The target is 7,8-dihydroneopterin aldolase from the FCB group, possibly a single domain of it.

Target sequence: MTDRLRLMNLVFHAYHGLLPEEERLGQRFEVDVELLLDLAAAGRADEPQLTVDYTDALALVEQIVTQRRFGLVEALAEALAEGIRQRFSTLEGVIIRVRKPNPPVATTFDGLEVEIERRWAPS

Starting binder: GEIIMKLKDILEAIVKRIEETENEAVAANLAHNKRKLKKYGSDDEDEEYEFAPYGLGVYYLKSGKNVIFLNMGALSEEQQDEFVDDIKEIAKR

Predicted structure:
């Protein structure tokens, strides 16, 4: 089991989606990010350079969600995972959850969520 | 068609319809929309929203980058029209 640093329920207004009205109006998106890494050394030493600066991760997620546009939530999730991989080379992996909690459909439900997990070799 | 109205007026129209309907599926759908408005809507009940049909039993409320979709699919077209009329009447006050 790998330690995790969780960024919970980041909220954005964004324009992802295949429907023209999603592109025109936008909607609420919610994002969770779990950074998979060994936190023991940082925790024992109380040294910030031994962990990931989560404020950089927050800024990167915001940049991708708000400055790019995807048709599929799966593609947004993949772009988030890849951006995190490129920015934080010491991670063992990442879990990304992307939600459309209030999509423009007539069905009564609490929205949709895609969850992906990506693991990679340490650099 | 857009109508500009306060969030509280939309909430009042929903509550009115919940109290008036004998159809449990319609009441459950309206209650779900009420929860969405309370959860995602502005904390300021006087906040003004653009209200308009999106199509196929969906309506949207928009205030800047605050967009809320109401799924009205449990209501017939006539019931949806009546709901819109309720909102217009409340907004006139």
């Amino acid at each position: 089991m790998t330690d995790r640093l969780r960024l919970m329920n980041l909220v954005f207004h964004a324009y992802h989606g295949l429907l023209p009205e999603e592109e025109r109006l936008g909607q609420r998106f919610e994002v969770d990010v779990e950074l998979l890494l060994d936190l023991a050394a940082a925790g024992r030493a109380d040294e910030p350079q031994l962990t990931v600066d989560y404020t950089d991760a927050l800024a990167l997620v915001e940049q991708i969600v708000t400055q790019r546009r995807f048709g599929l939530v799966e593609a947004l999730a993949e772009a988030l995972a890849e951006g995190i991989r490129q920015r934080f080379s010491t991670l063992e992996g990442v879990i990304i959850r992307v939600r459309k909690p209030n999509p423009p459909v007539a069905t009564t439900f609490d929205g949709l969520e895609v969850e992906i997990e990506r693991r990679w070799a340490p650099s | 068609g857009e109508i500009i109205m306060k969030l509280k007026d939309i909430l009042e129209a929903i509550v009115k319809r919940i109290e008036e309907t004998e159809n449990e599926a319609v009441a459950a759908n309206l209650a779900h929309n009420k929860r969405k408005l309370k959860k995602y809507g502005s904390d300021d009940e006087d906040e003004e929203y653009e209200f308009a049909p999106y199509g196929l039993g969906v309506y949207y409320l928009k205030s800047g980058k605050n967009v809320i979709f109401l799924n009205m699919g449990a209501l017939s077209e006539e019931q949806q029209d009546e709901f819109v009329d309720d909102i217009k009447e409340i907004a006139k006050r």

Every structure and binding outcome here is a prediction drawn from a modelled interface, not a measurement.

## Y40V and V67T

In the starting binder, our first incumbent, Y40 rests against target R28, and V67 against target H13 and L25. Do Y40V and V67T weaken the predicted hold?

Yes, greatly, and the mutant has no reliable pose. A shorter side chain at 40 or a more polar one at 67 could be responsible.

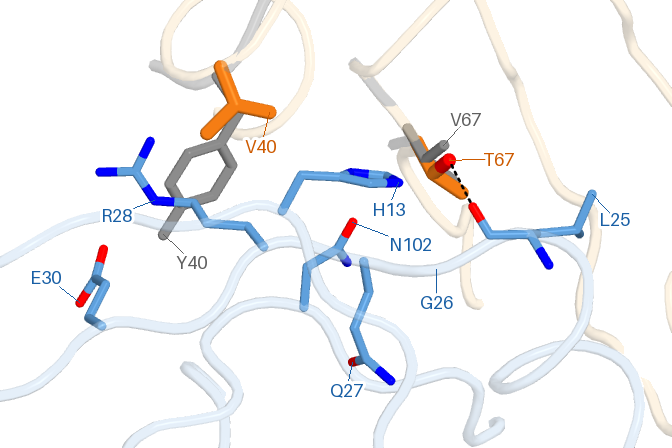
V67T and Y40V near target H13, L25 and R28, with old side chains gray, new ones orange and target residues blue. The close-ups each come from a single predicted structure, whose polar contacts are dashed; a bond that most other predictions lack is treated as absent in the text.

## K65R and F69E

Binder K65 touches target H13 and hydrogen-bonds to it through its own backbone. F69 sits against target L25, N102, P103 and P104, with a backbone bond to N102. Is predicted binding better with K65R and F69E?

No, far worse, and no dependable pose emerges. A carboxylate probably suits those leucine and proline neighbours poorly, though K65R may contribute.

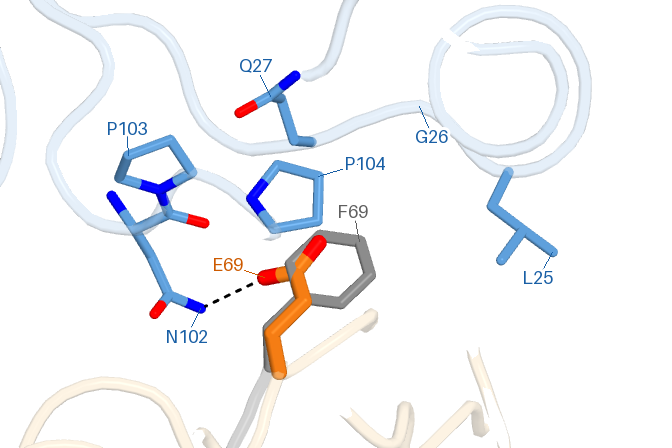
F69E beside target L25 and N102 to P104.

## F69Y

Suppose F69 keeps its ring in that same patch but gains a hydroxyl. Is F69Y favourable or unfavourable for predicted binding?

Unfavourable. The tyrosine bonds to the backbone of target G26 but loses L25, while binder H32 gains contact with target F109. The new bond may not repay the lost nonpolar contact.

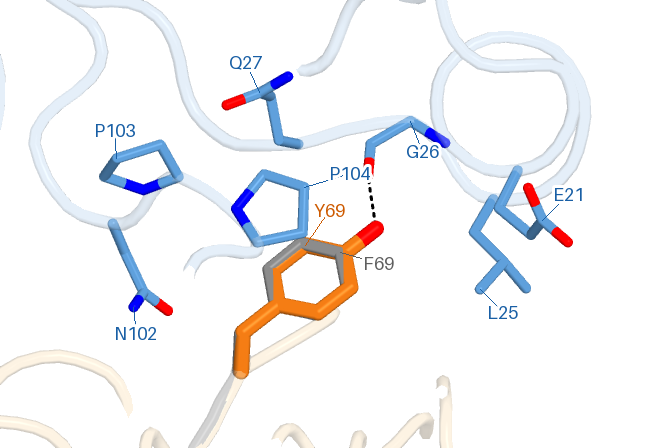
F69Y among target E21, L25, G26 and P104.

## K36R, Y60W and I68D

Binder K36 and I68 only graze target N102, while Y60 leans on target L25. Do K36R, Y60W and I68D loosen the modelled grip?

Yes, severely, leaving no trustworthy pose. Tryptophan might crowd L25, or aspartate might unsettle the binder's fourth strand, but we cannot separate the substitutions.

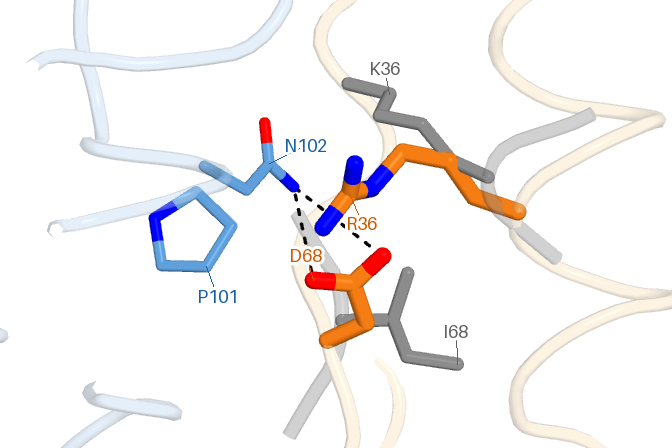
K36R and I68D near target P101 and N102.

## N29G

N29, on the binder's second helix, hydrogen-bonds to target T108. Should we expect better binding with N29G?

No, much worse, and the binder cannot be placed with confidence. Glycine has no side chain to make that bond and may also destabilise the helix.

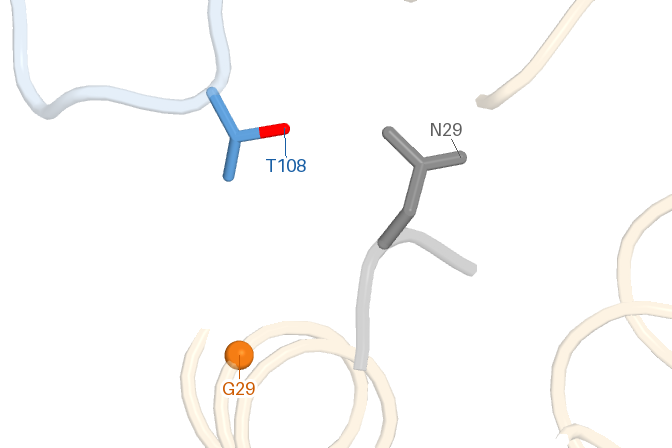
N29G near target T108, with the mutant laid onto the earlier design's pose.

## V58L, K65D and F69Y

V58, on the binder's third strand, contacts target P104, V105 and A106. K65 meets target H13, and F69 lies between target L25 and P104. Do V58L, K65D and F69Y help or hinder predicted binding?

They help, and this mutant becomes the incumbent. L58 touches only A106, D65 preserves the H13 contacts, and binder K36 settles against target N102. Y69 now retains L25, touches target E21 and bonds to the backbones of E21 and G26. Since F69Y alone fared worse, its new companions may let the ring sit differently.

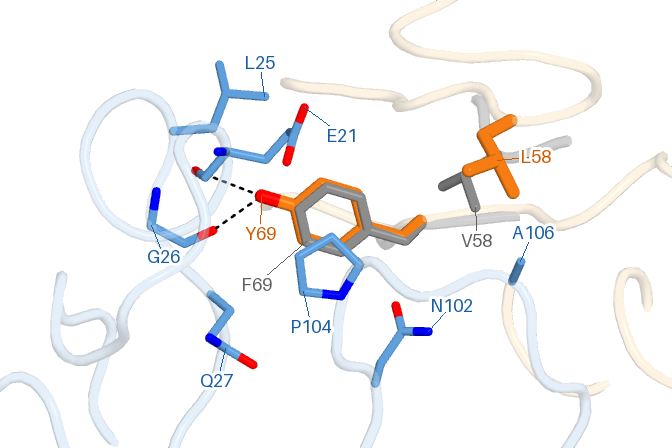
F69Y and V58L beside target E21, L25, G26, P104 and A106.

## K36V

K36, on the binder's second helix, now lies against target N102. Does K36V reduce the predicted hold?

Yes, sharply. Valine still touches N102, and binder R35 and K39 form salt bridges with target D110 and E30. However, H32 loses its packing against target T108, and N71 its bond to that residue. Valine's early branching suits helices poorly and may shift this one.

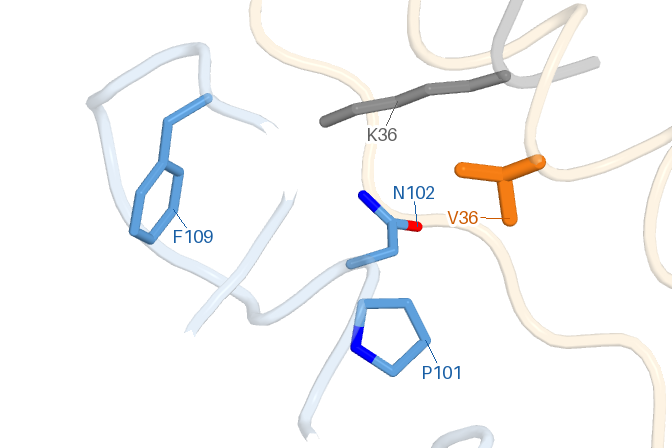
K36V near target P101, N102 and F109.

## Y54T and D65G

Y54, on the binder's second strand, spans target E21 and P104, while loop residue D65 meets target H13. Does the model predict better binding with Y54T and D65G?

No, far worse. T54 reaches only E21, and G65 keeps just the backbone bond to H13. Binder Y69 and N71 also lose their bonds to target E21 and T108. Both smaller residues give up contact, so either could be the cause.

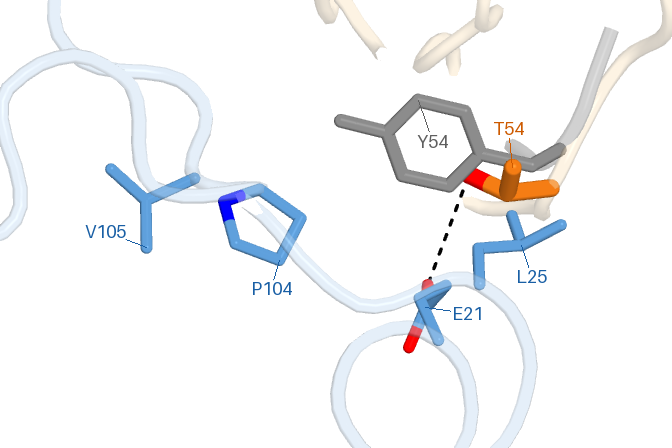
Y54T near target E21, L25 and P104.

## N29Q

In the incumbent, N29 barely reaches target T108. Is N29Q expected to be favourable or unfavourable?

Favourable, and it is carried forward. Q29 hydrogen-bonds to T108, presumably because an extra methylene brings the same amide group within range.

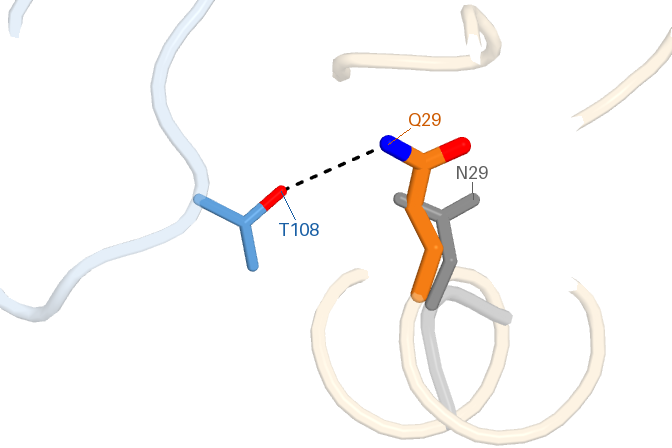
N29Q beside target T108.

## V67Q, I68V and N71G

Along the binder's fourth strand, V67 contacts target H13 and L25, I68 brushes N102, and N71 touches A106 and bonds to its backbone. Do V67Q, I68V and N71G weaken the modelled hold?

Yes, greatly, with no credible pose. Added polarity at 67 and the missing amide at 71 are both plausible causes.

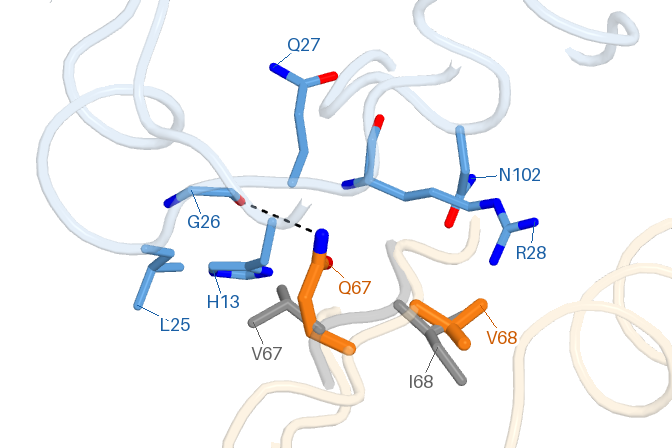
V67Q and I68V near target H13, L25 and N102.

## L58F, I68M and Y69K

Binder L58 rests on target A106, and I68 skims N102. Y69 contacts target E21, L25, N102 and P104 and bonds to the E21 and G26 backbones. Is binding predicted to improve with L58F, I68M and Y69K?

No, it is much worse, and the pose is uncertain. Lysine probably cannot replace the broad ring, although the other substitutions may share the blame.

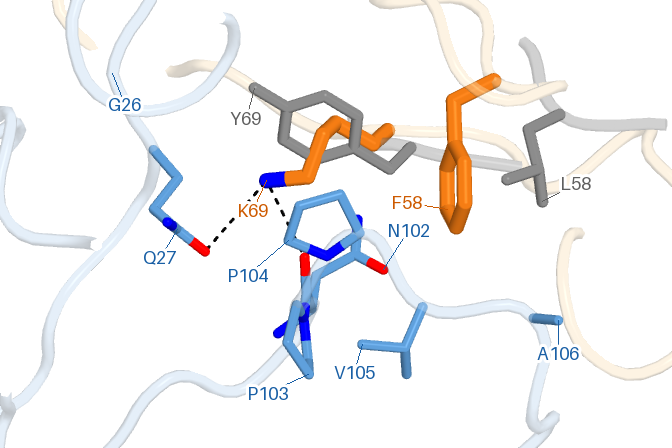
Y69K and L58F near target G26 and N102 to A106.

## H32I, D65G and N71P

Binder H32 touches target T108 and F109 and bonds to D110 and the F109 backbone. D65 meets target H13, and N71 bonds to target A106. Are H32I, D65G and N71P favourable or unfavourable in the model?

Strongly unfavourable. I32 keeps only T108, G65 only its backbone bond, and P71 hardly reaches the target. Binder Y54, L58 and Y69 lose contacts too. Removing polar anchors may loosen the whole arrangement, and proline may distort the strand.

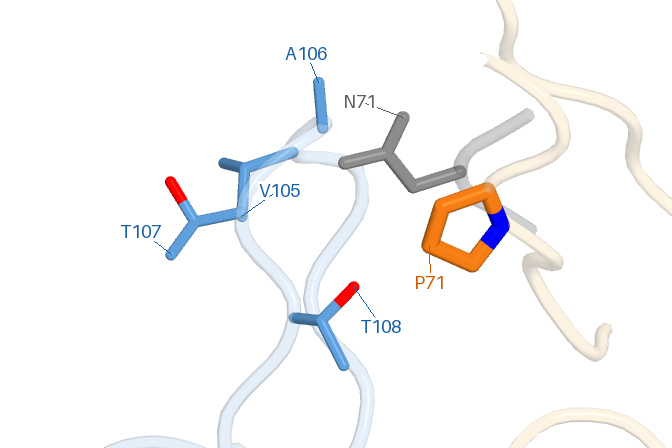
N71P near target V105 to T108.

## V67S

Binder V67 nestles against target H13 and L25. Does V67S alone reduce the predicted hold?

Yes, it does. Serine gives up that packing for a bond to the L25 backbone, which binder K62 also bonds to. Meanwhile Q29 loses its bond to target T108, and N71 its packing on target A106. Nonpolar contact seems more valuable here, consistent with the mutants containing threonine and glutamine.

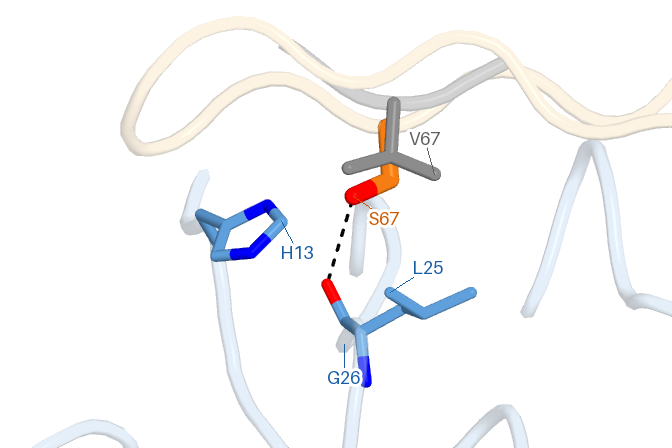
V67S beside target H13, L25 and G26.

## E2V, Y69A and I87V

Binder E2 and I87 have no lasting target contact, whereas Y69 links target E21, L25 and G26 with N102 and P104. Do we expect better binding from E2V, Y69A and I87V?

No, far worse. A69 retains only P104 and the backbone bond to N102, and binder V67 loses target L25. The missing ring is the likeliest cause, though the distant substitutions could affect the fold.

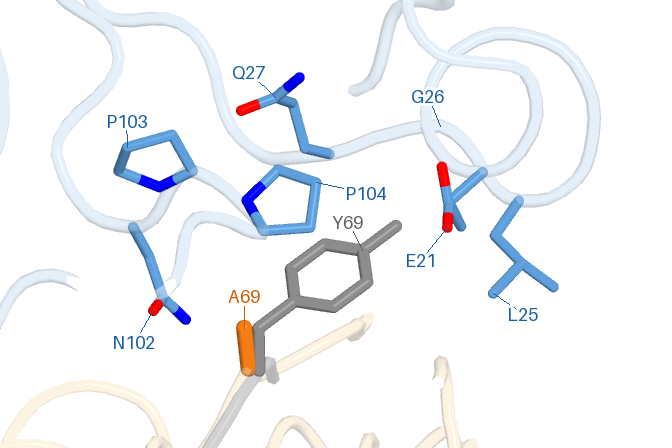
Y69A among target E21, L25, N102 and P104.

## V15T and K36L

V15, on the binder's first helix, makes no steady target contact, and K36 now only grazes target N102. Are V15T and K36L favourable or unfavourable for predicted binding?

Favourable, giving a new incumbent. L36 sits against N102, T15 stays off the interface, and binder K62 leaves target L25. Valine also touched N102, so leucine's advantage may lie in its reach and better fit to a helix. We cannot exclude a contribution from V15T.

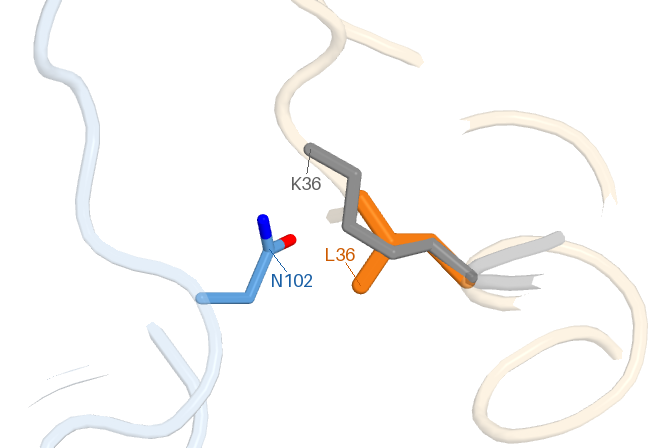
K36L beside target N102.

## N23D and I68N

Binder N23 lies in a loop without steady target contact, and I68 just brushes target N102. Do N23D and I68N loosen the predicted grip?

No, it is essentially unchanged, and the incumbent stays. N68 likewise skims N102, suggesting that this side chain contributes little to the interface.

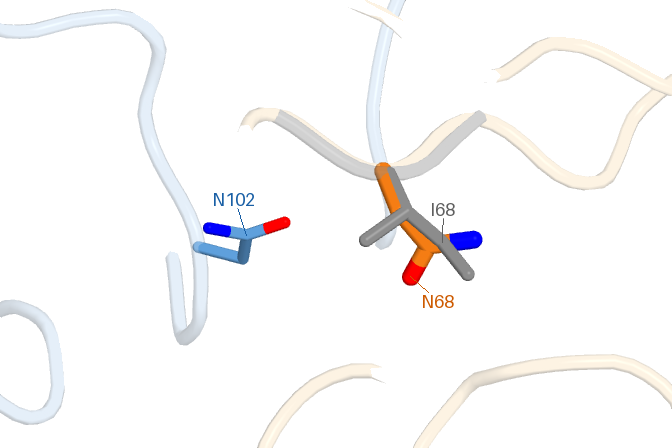
I68N near target N102.

## D9E

D9, on the binder's first helix, has no regular target partner. Is modelled binding better with D9E?

No, about the same, so it is not retained. Glutamate keeps the charge and also stays off the target. Binder K62 regains target L25 without evident benefit.

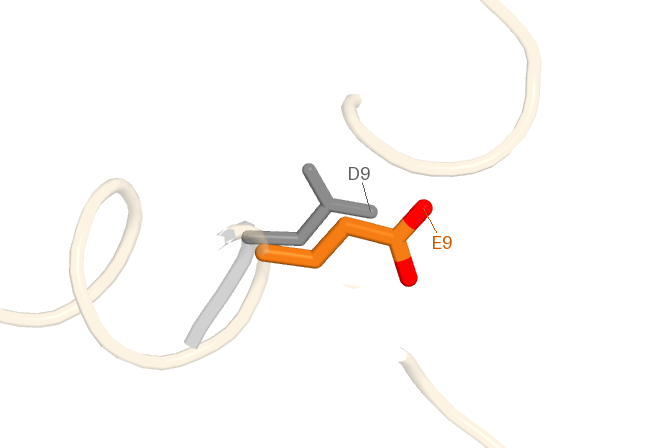
D9E, with no target residue close enough to draw.

## N23D, A28E and K92N

Binder N23, A28 and K92 all lack persistent target contacts. Are N23D, A28E and K92N expected to help or hinder?

Neither; they look neutral and are left behind. None of the new residues engages the target, although Y69 picks up target P103. Added negative charge at these sites appears to matter little.

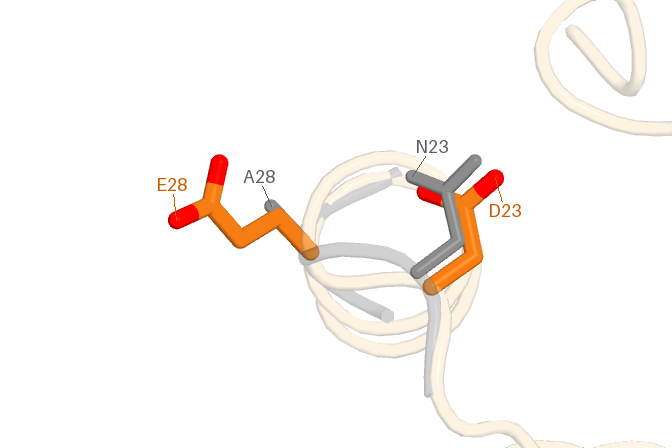
N23D and A28E, with no target residue close enough to draw.

## Y69F

Binder Y69 rests against target E21, L25, N102 and P104 and bonds to the E21 and G26 backbones. Does Y69F weaken the predicted hold?

Yes, it does. Phenylalanine keeps L25, N102 and P104 but loses E21 and G26, and binder H32 loses its bond to target D110. The hydroxyl was unhelpful in the starting binder, so its value seems to depend on the surrounding residues.

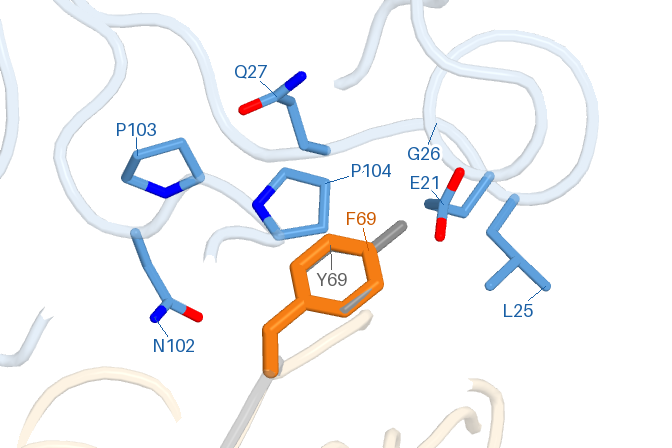
Y69F among target E21, L25, G26 and P104.

## What the target wants

The best design carries V15T, N29Q, K36L, V58L, K65D and F69Y. It has a confidently modelled interface and is predicted to bind far better than the starting binder.

Final binder: GEIIMKLKDILEAITKRIEETENEAVAAQLAHNKRLLKKYGSDDEDEEYEFAPYGLGLYYLKSGDNVIYLNMGALSEEQQDEFVDDIKEIAKR

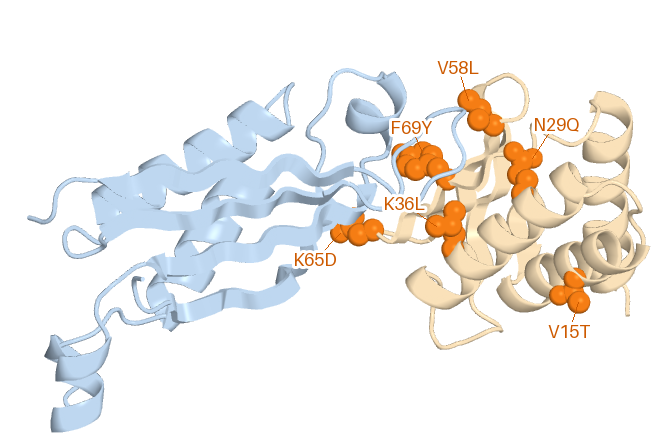
The final complex, with the target pale blue, the binder pale orange and side chains that differ from the start as orange spheres.

The predictions favour an aromatic ring at binder position 69, between target L25 and P104, with a backbone bond to N102. Tyrosine is preferred in the final setting, where it also bonds to the E21 and G26 backbones. Around it, Y54 covers target E21 and P104, Y60 meets L25, and L58 meets A106. Position 67 favours a nonpolar side chain beside target H13, which D65 also contacts.

On the binder's second helix, the models favour glutamine at 29 to reach target T108 and leucine at 36 against N102. They also retain Y40 against target R28 and P101, H32 bonding to F109 and D110, and strand residue N71 bonding to A106. Many of these positions changed only in combination, so their individual importance is less certain.

The predictions argue against glycine at 29, valine at 36 and serine at 67 and, more tentatively, against losing the rings at 54 and 69. Extra hydrogen bonds or salt bridges appear to be poor compensation when established contacts are lost.